# Mutating a minibinder against a bacterial SH3 domain-containing protein

The target is a bacterial dipeptidyl-peptidase SH3 domain-containing protein from Alphaproteobacteria.

Target sequence: MSADLLPADLTANLTRRDFPLAHPSEVFDPLRRPVRGDLAHIRCAGRIFVPHYAVPMPHRVIAGGAALLRSLRRDAEVLTDLAPGDVFNVLDIAGGWAWGQVGDDGLVGYVPMTALEAA

Starting binder: QGPRRVPLLPKRGERELKRLARRIVELAKKGKGSEELKKLIREFKKKIKEEAKKDPKYDAELVEAILDIEDPKRMVDFLRFMLQ

The predicted pose of the binder on its target:
């Protein structure tokens, strides 16, 4: 199940709230939504219910840049190319890959840990 | 080494918090006792606040987000999720 996209019925159930969203683009752009299965960015607390929340670890893209991938599938779409010095907020690390968000409200996806340094 | 993960429900106090949650969800299913429902929700919020003071595994932002749920329907939805 893709962590970047929720089924419409799950999204409707998870976003039924009285409060406005802190980042409205997250509702209308699933590519900027920092939710993956049972893990979400800690700022989603109270708006999106998951068993675990991640506290972002700021990183910067190293020399050479990096492709931001939508998923870890073999033929995954490249969402954009990140430039050296771009901030990537890491939310999870597994298998040499970082899952995270560009800046505070940018695209969400995967970058190799070897292309990142701690900010 | 990696990003810190904050569980929605840490182990300390888990049993008591879930017991309160089950009572709240069950009362909501019966569709009665809105004053009783509000009282139990206040007990749940008091308990999680007390546990958070004792145990740093309770994340302050997450606890505050839970305490800020004022709509009883939203609280019941949260508690149903927490009990899964």
């Amino acid at each position: 199940m893709s962590a970047d996209l929720l089924p419409a019925d799950l999204t409707a159930n998870l976003t039924r709230r009285d409060f406005p969203l802190a980042h409205p683009s997250e509702v209308f752009d699933p590519l900027r939504r920092p939710v993956r299965g049972d893990l979400a960015h800690i700022r989603c607390a109270g708006r999106i219910f998951v068993p675990h929340y991640a506290v972002p670890m700021p990183h910067r893209v190293i020399a050479g840049g990096a492709a931001l991938l939508r998923s870890l599938r073999r033929d995954a779409e490249v969402l954009t190319d990140l430039a050296p010095g771009d901030v990537f907020n890491v939310l999870d690390i597994a298998g040499g890959w970082a899952w995270g968000q560009v800046g505070d409200d940018g695209l969400v996806g995967y970058v190799p840990m070897t292309a990142l340094e701690a900010a | 080494q990696g990003p810190r993960r904050v569980p929605l429900l840490p182990k300390r106090g888990e049993r008591e918090l879930k017991r309160l949650a089950r009572r709240i969800v069950e009362l909501a299913k019966k569709g009665k006792g809105s004053e009783e429902l509000k009282k139990l929700i206040r007990e749940f919020k008091k308990k999680i606040k007390e546990e958070a003071k004792k145990d740093p595994k309770y994340d302050a932002e997450l606890v505050e987000a839970i305490l800020d749920i004022e709509d009883p329907k939203r609280m019941v939805d949260f508690l149903r999720f927490m009990l899964q």

Nothing was measured in a lab: every structure and outcome here is a computer prediction.

## Trial 1: D59S and P72I

D59S with P72I left predicted binding unchanged, so the starting design remained the parent. The binder's loop residue D59 had rested against target I42, which the shorter serine only grazed. Position 72, in helix 4, made no lasting target contact as either proline or isoleucine.

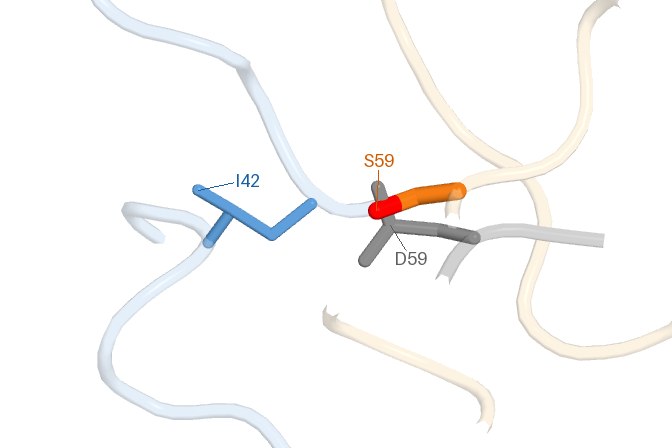
D59S beside target I42, with the old side chain in gray, the new one in orange and the target in blue. The close-ups each come from a single predicted structure, whose polar contacts are dashed; the text follows the consensus of the predictions, so the two can differ.

## Trial 2: P7Y and D68W

P7Y with D68W made a far poorer predicted binder and was discarded. Binder P7, in strand 1, had brushed target P51 and H52, while D68, in helix 3, had no consistent partner. The variant could not be placed reliably on the target. Lost proline rigidity or added aromatic bulk could be responsible.

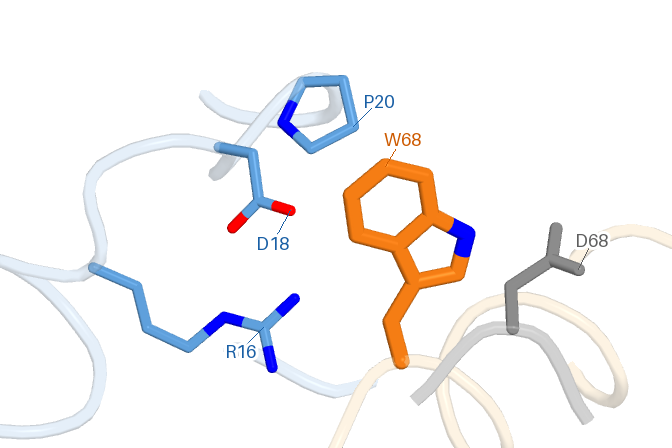
D68W with target R16, D18 and P20.

## Trial 3: D59S and R74L

With D59S and R74L, predicted affinity held steady, and the parent stayed. Serine again loosened the contact with target I42. In helix 4, binder R74 had hydrogen-bonded to the backbone of target G46, whereas leucine leaned on target F49. The new hydrophobic contact may have offset the lost bond.

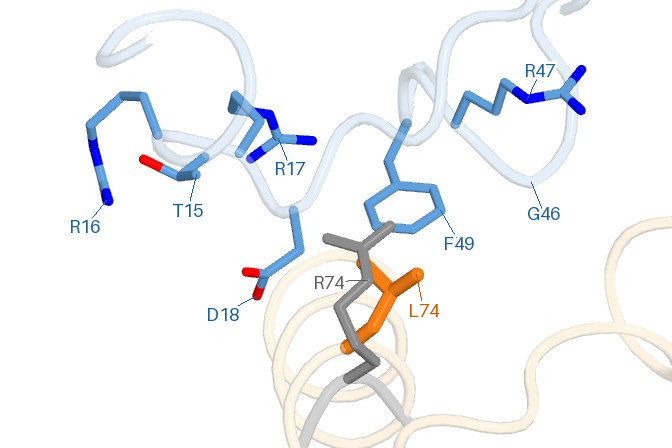
R74L with target T15, R16, R17, D18, G46, R47 and F49.

## Trial 4: F81E

F81E reduced predicted binding and was dropped. From helix 4, the phenylalanine had covered target F49, V50 and P51, but glutamate reached only F49. A carboxylate probably suits this nonpolar patch poorly. Binder L8 also lost its packing against target P51, and binder R74 exchanged its bond to target G46 for contact with target L21.

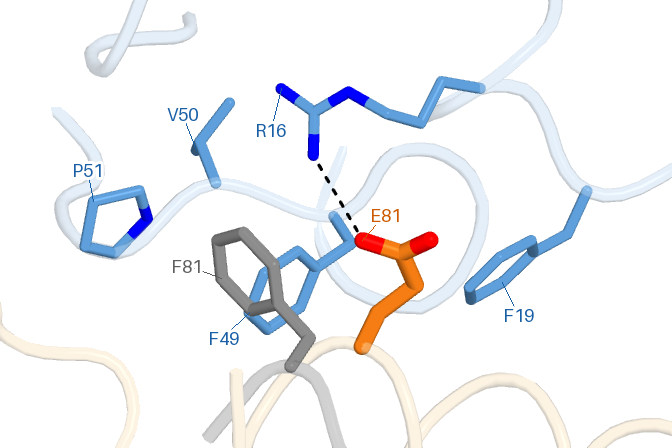
F81E with target R16, F19, F49, V50 and P51.

## Trial 5: Q1I

Q1I made no appreciable difference to predicted binding and was not kept. The glutamine at the binder's N-terminus had skimmed target M57, and isoleucine skimmed both M57 and I93, apparently too lightly for its hydrophobicity to matter.

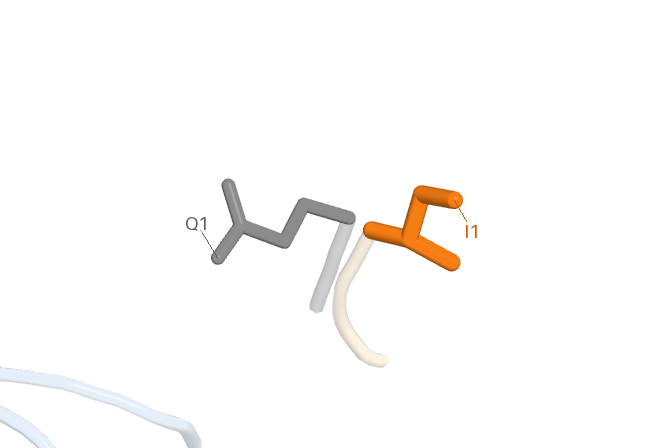
Q1I, with no target residue near enough to draw.

## Trial 6: D59S and E61I

D59S with E61I improved predicted binding and became the parent. Binder S59 only grazed target I42, as E61 in helix 3 had done, but I61 settled against target T15, F19 and I42. Binder D68 also gained a salt bridge to target R16, and binder I69 met target F49.

Since D59S had appeared in two neutral pairs, isoleucine meeting a largely nonpolar surface is the likelier cause, though it was not tested alone.

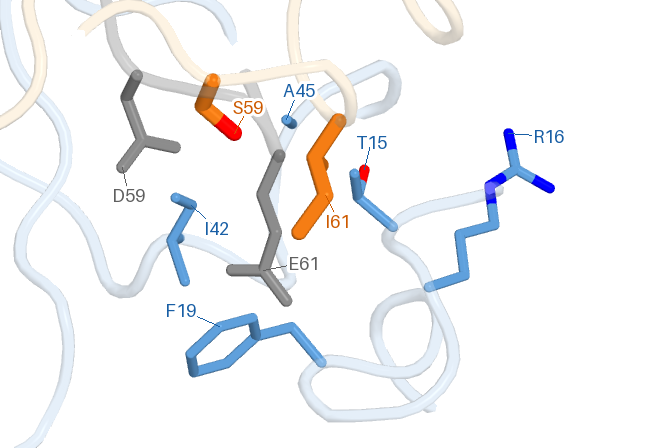
E61I and D59S with target T15, R16, F19, I42 and A45.

## Trial 7: R5K and I61Q

Predicted binding was unchanged by R5K with I61Q, so neither was kept. In strand 1, lysine preserved the arginine's contact with target L39 and salt bridge to target D92, added packing against target A54 and D92, and avoided the like charge of target R36.

Binder Q61 retained only target I42, and the salt bridge from binder D68 disappeared. Gains and losses may have cancelled, or glutamine may simply be tolerated.

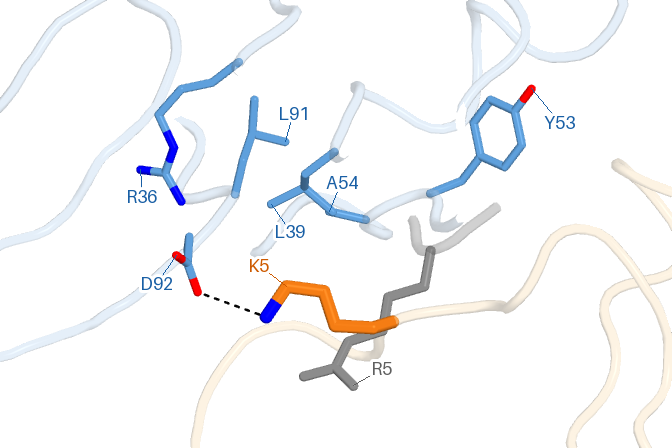
R5K with target R36, L39, Y53, A54, L91 and D92.

## Trial 8: L8K and I69Q

L8K with I69Q sharply decreased predicted affinity and was rejected. Both are loop positions. Binder L8 had nestled against target P51 and Y53, with a backbone hydrogen bond to P51, while binder I69 lay against target F49. The variant had no dependable pose. Polar replacements plausibly spoiled these hydrophobic contacts, but their effects cannot be separated.

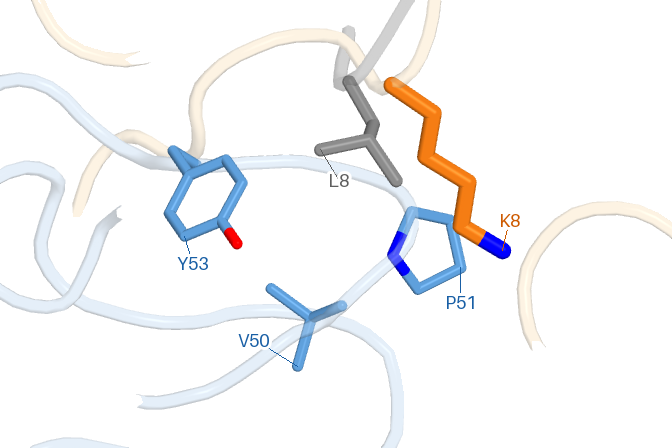
L8K, with the variant overlaid on the parent's pose, beside target V50, P51 and Y53.

## Trial 9: R15K and M82V

R15K with M82V gave a better predicted binder, and both were carried forward. Neither position 15 in helix 1 nor position 82 in helix 4 consistently touched the target before or after, so their contacts do not explain the gain.

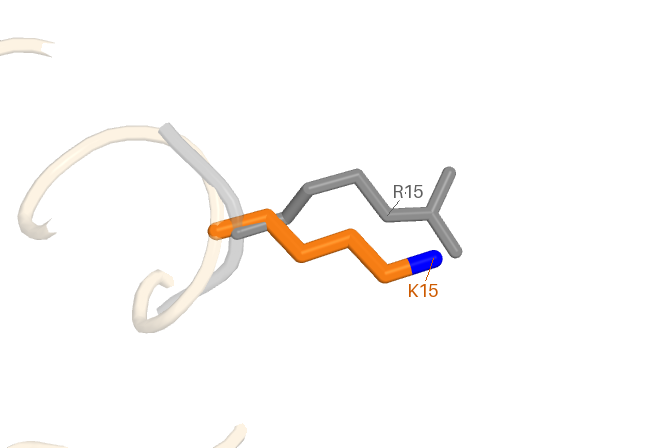
R15K, with no target residue near enough to draw.

## Trial 10: I61E and A65E

I61E with A65E, both in helix 3, greatly reduced predicted binding, and the parent stayed. In this parent, I61 contacted target L14, T15, F19 and I42 and shared a backbone hydrogen bond with L14. Glutamate kept only I42. Binder E65 still touched target A45, as alanine had, but the pose moved. Two carboxylates were probably costly against this mostly nonpolar surface.

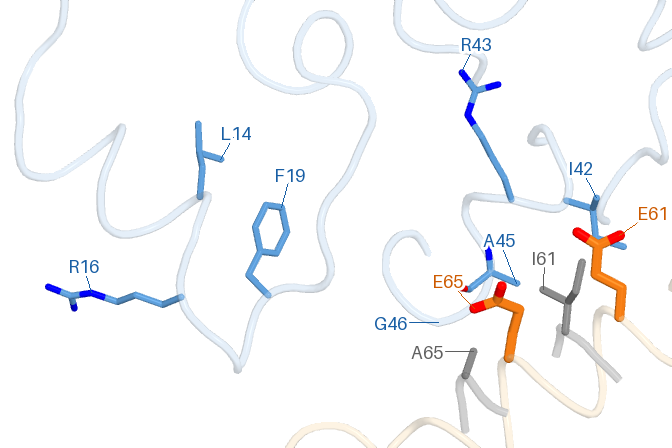
I61E and A65E with target L14, R16, F19, I42, R43, A45 and G46.

## Trial 11: F81E

F81E, tried on the newer parent, again decreased predicted affinity and was dropped. The ring had touched target F49 and V50, while glutamate held only F49. The binder shifted, its I61 losing target T15 and its R74 regaining the bond to target G46. The repeated loss suggests that this patch prefers a hydrophobic partner.

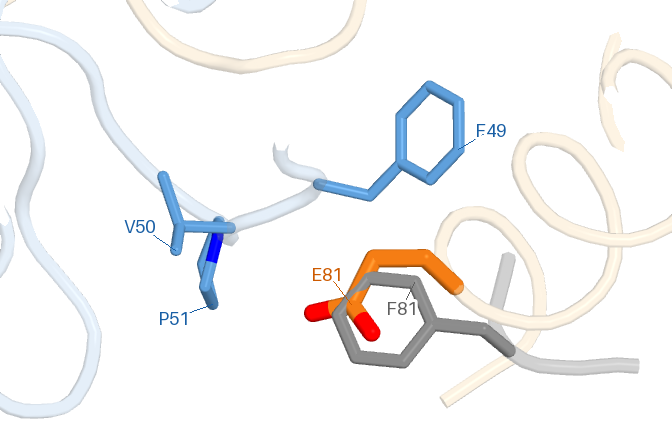
F81E with target F49, V50 and P51.

## Trial 12: K57V and V76I

K57V with V76I increased predicted affinity, giving a new parent. Neither loop position 57 nor position 76 in helix 4 engaged the target steadily in either design. Binder R74 recovered its hydrogen bond to the target G46 backbone, which hints at an indirect effect on how helix 4 sat.

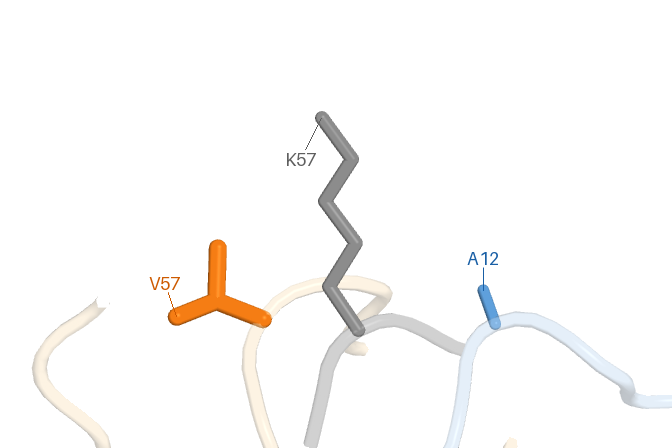
K57V with target A12.

## Trial 13: I61E and R74M

I61E with R74M produced a poorer predicted binder and was set aside. Glutamate again kept target I42 but gave up L14, T15 and F19. Methionine, which cannot donate the arginine's hydrogen bond to target G46, found no stable partner. The pose changed, and binder E64 and D68 both lost target R16. Either mutation could have contributed.

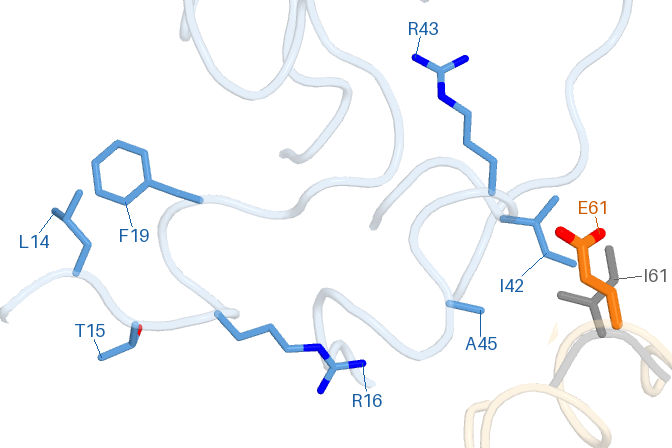
I61E with target L14, T15, R16, F19, I42, R43 and A45.

## Trial 14: I48Y

I48Y improved predicted binding and joined the parent. This helix 2 position had no persistent target contact with either side chain, and binder E64 actually lost its contact with target R16. The contacts leave the improvement unexplained.

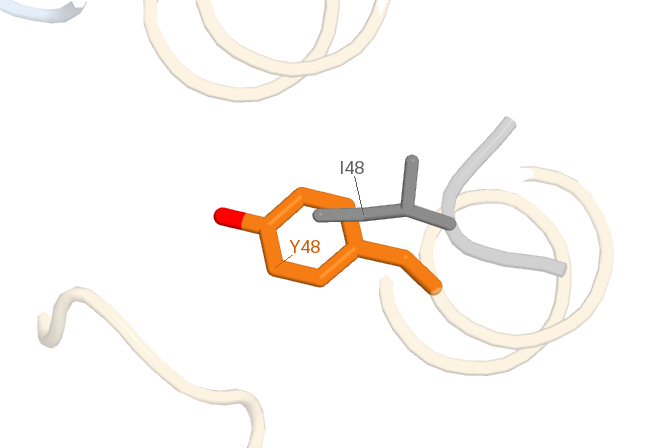
I48Y, with no target residue near enough to draw.

## Trial 15: A65Y and F81L

With A65Y and F81L, predicted affinity decreased steeply, and both were discarded. Binder L81 still reached target F49, V50 and P51, whereas binder Y65 touched target G46 instead of A45. Tyrosine may be too large for the alanine's place, although losing the aromatic ring at 81 could also have mattered.

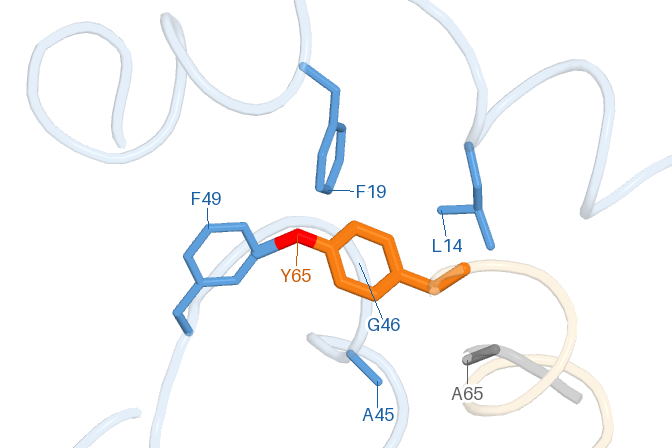
A65Y with target L14, F19, A45, G46 and F49.

## Trial 16: I61N and A65R

I61N with A65R reduced predicted binding, so the parent stood. Binder I61 by now rested only on target I42, and asparagine lost that contact. Binder R65 lay against target R43 and A45 and hydrogen-bonded to their backbones, but it approached the positive target R47, and the pose moved. Repulsion and lost packing may have outweighed the new bonds.

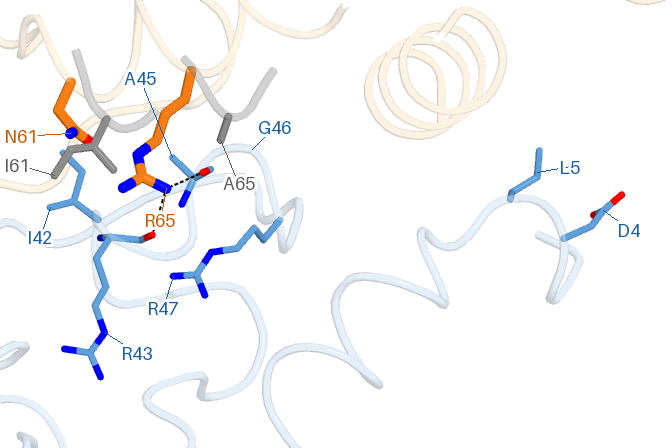
A65R and I61N with target D4, L5, I42, R43, A45, G46 and R47.

## Trial 17: F78K

F78K, in helix 4, made a much poorer predicted binder and was rejected. Lysine still touched target F49, but binder I61, R74 and F81 lost target I42, G46 and V50, respectively. The phenylalanine probably both paired with the target's aromatic ring and braced the surrounding interface, which a flexible, charged chain would do poorly.

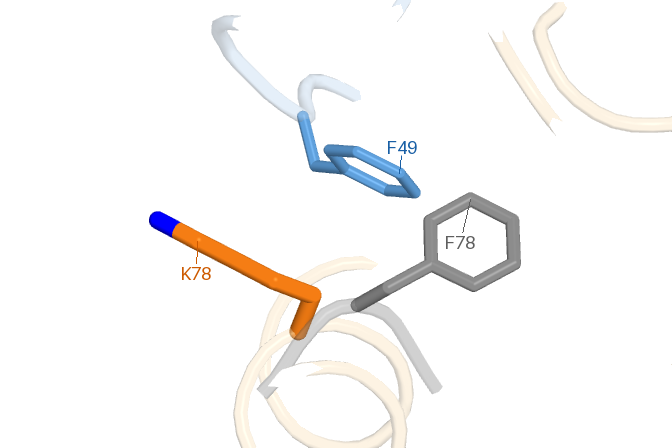
F78K beside target F49, with the parent overlaid on the variant's pose.

## The resulting design

The best design came from trial 14. It carried R15K, I48Y, K57V, D59S, E61I, V76I and M82V and was a far better predicted binder than the start.

Final binder: QGPRRVPLLPKRGEKELKRLARRIVELAKKGKGSEELKKLIREFKKKYKEEAKKDPVYSAILVEAILDIEDPKRMIDFLRFVLQ

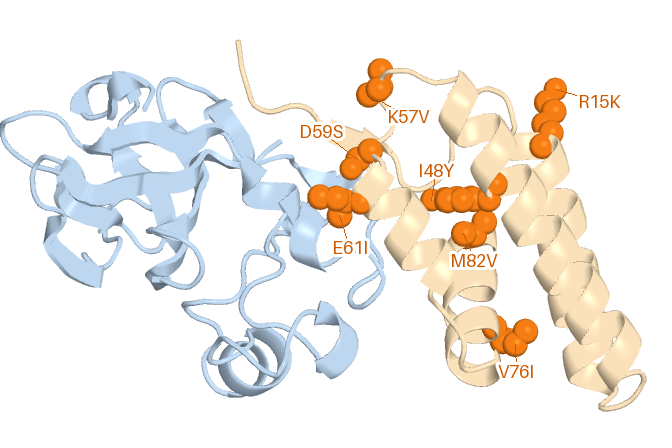
The final complex, with the target in pale blue, the binder in pale orange and the mutated side chains as orange spheres.

## What this target wants

The predictions favor hydrophobic cover over target F49, V50, P51 and Y53, supplied by binder L8, L62, I69, F78 and F81. The evidence is clearest for the two phenylalanines, where single charged replacements reduced predicted binding.

The models also retain an extended N-terminal segment, in which binder R4, V6 and L8 form backbone hydrogen bonds with target V55, Y53 and P51. Binder P3 sits against target M57 and V90 through I93, and a positive side chain at binder position 5 pairs with target D92.

In helix 3, the predictions favor isoleucine at 61 against target I42, with glutamine possibly tolerated, and a small alanine at 65 against target A45. Both preferences rest on paired mutations. The bond from binder R74 to target G46 appeared replaceable by leucine packing, and several gains came from positions outside the interface.

The predictions argue against charge at binder positions 78 and 81 and, less directly, against glutamate or asparagine at 61, bulky or charged residues at 65, polar residues at 8 and 69, and large aromatics at 7 and 68.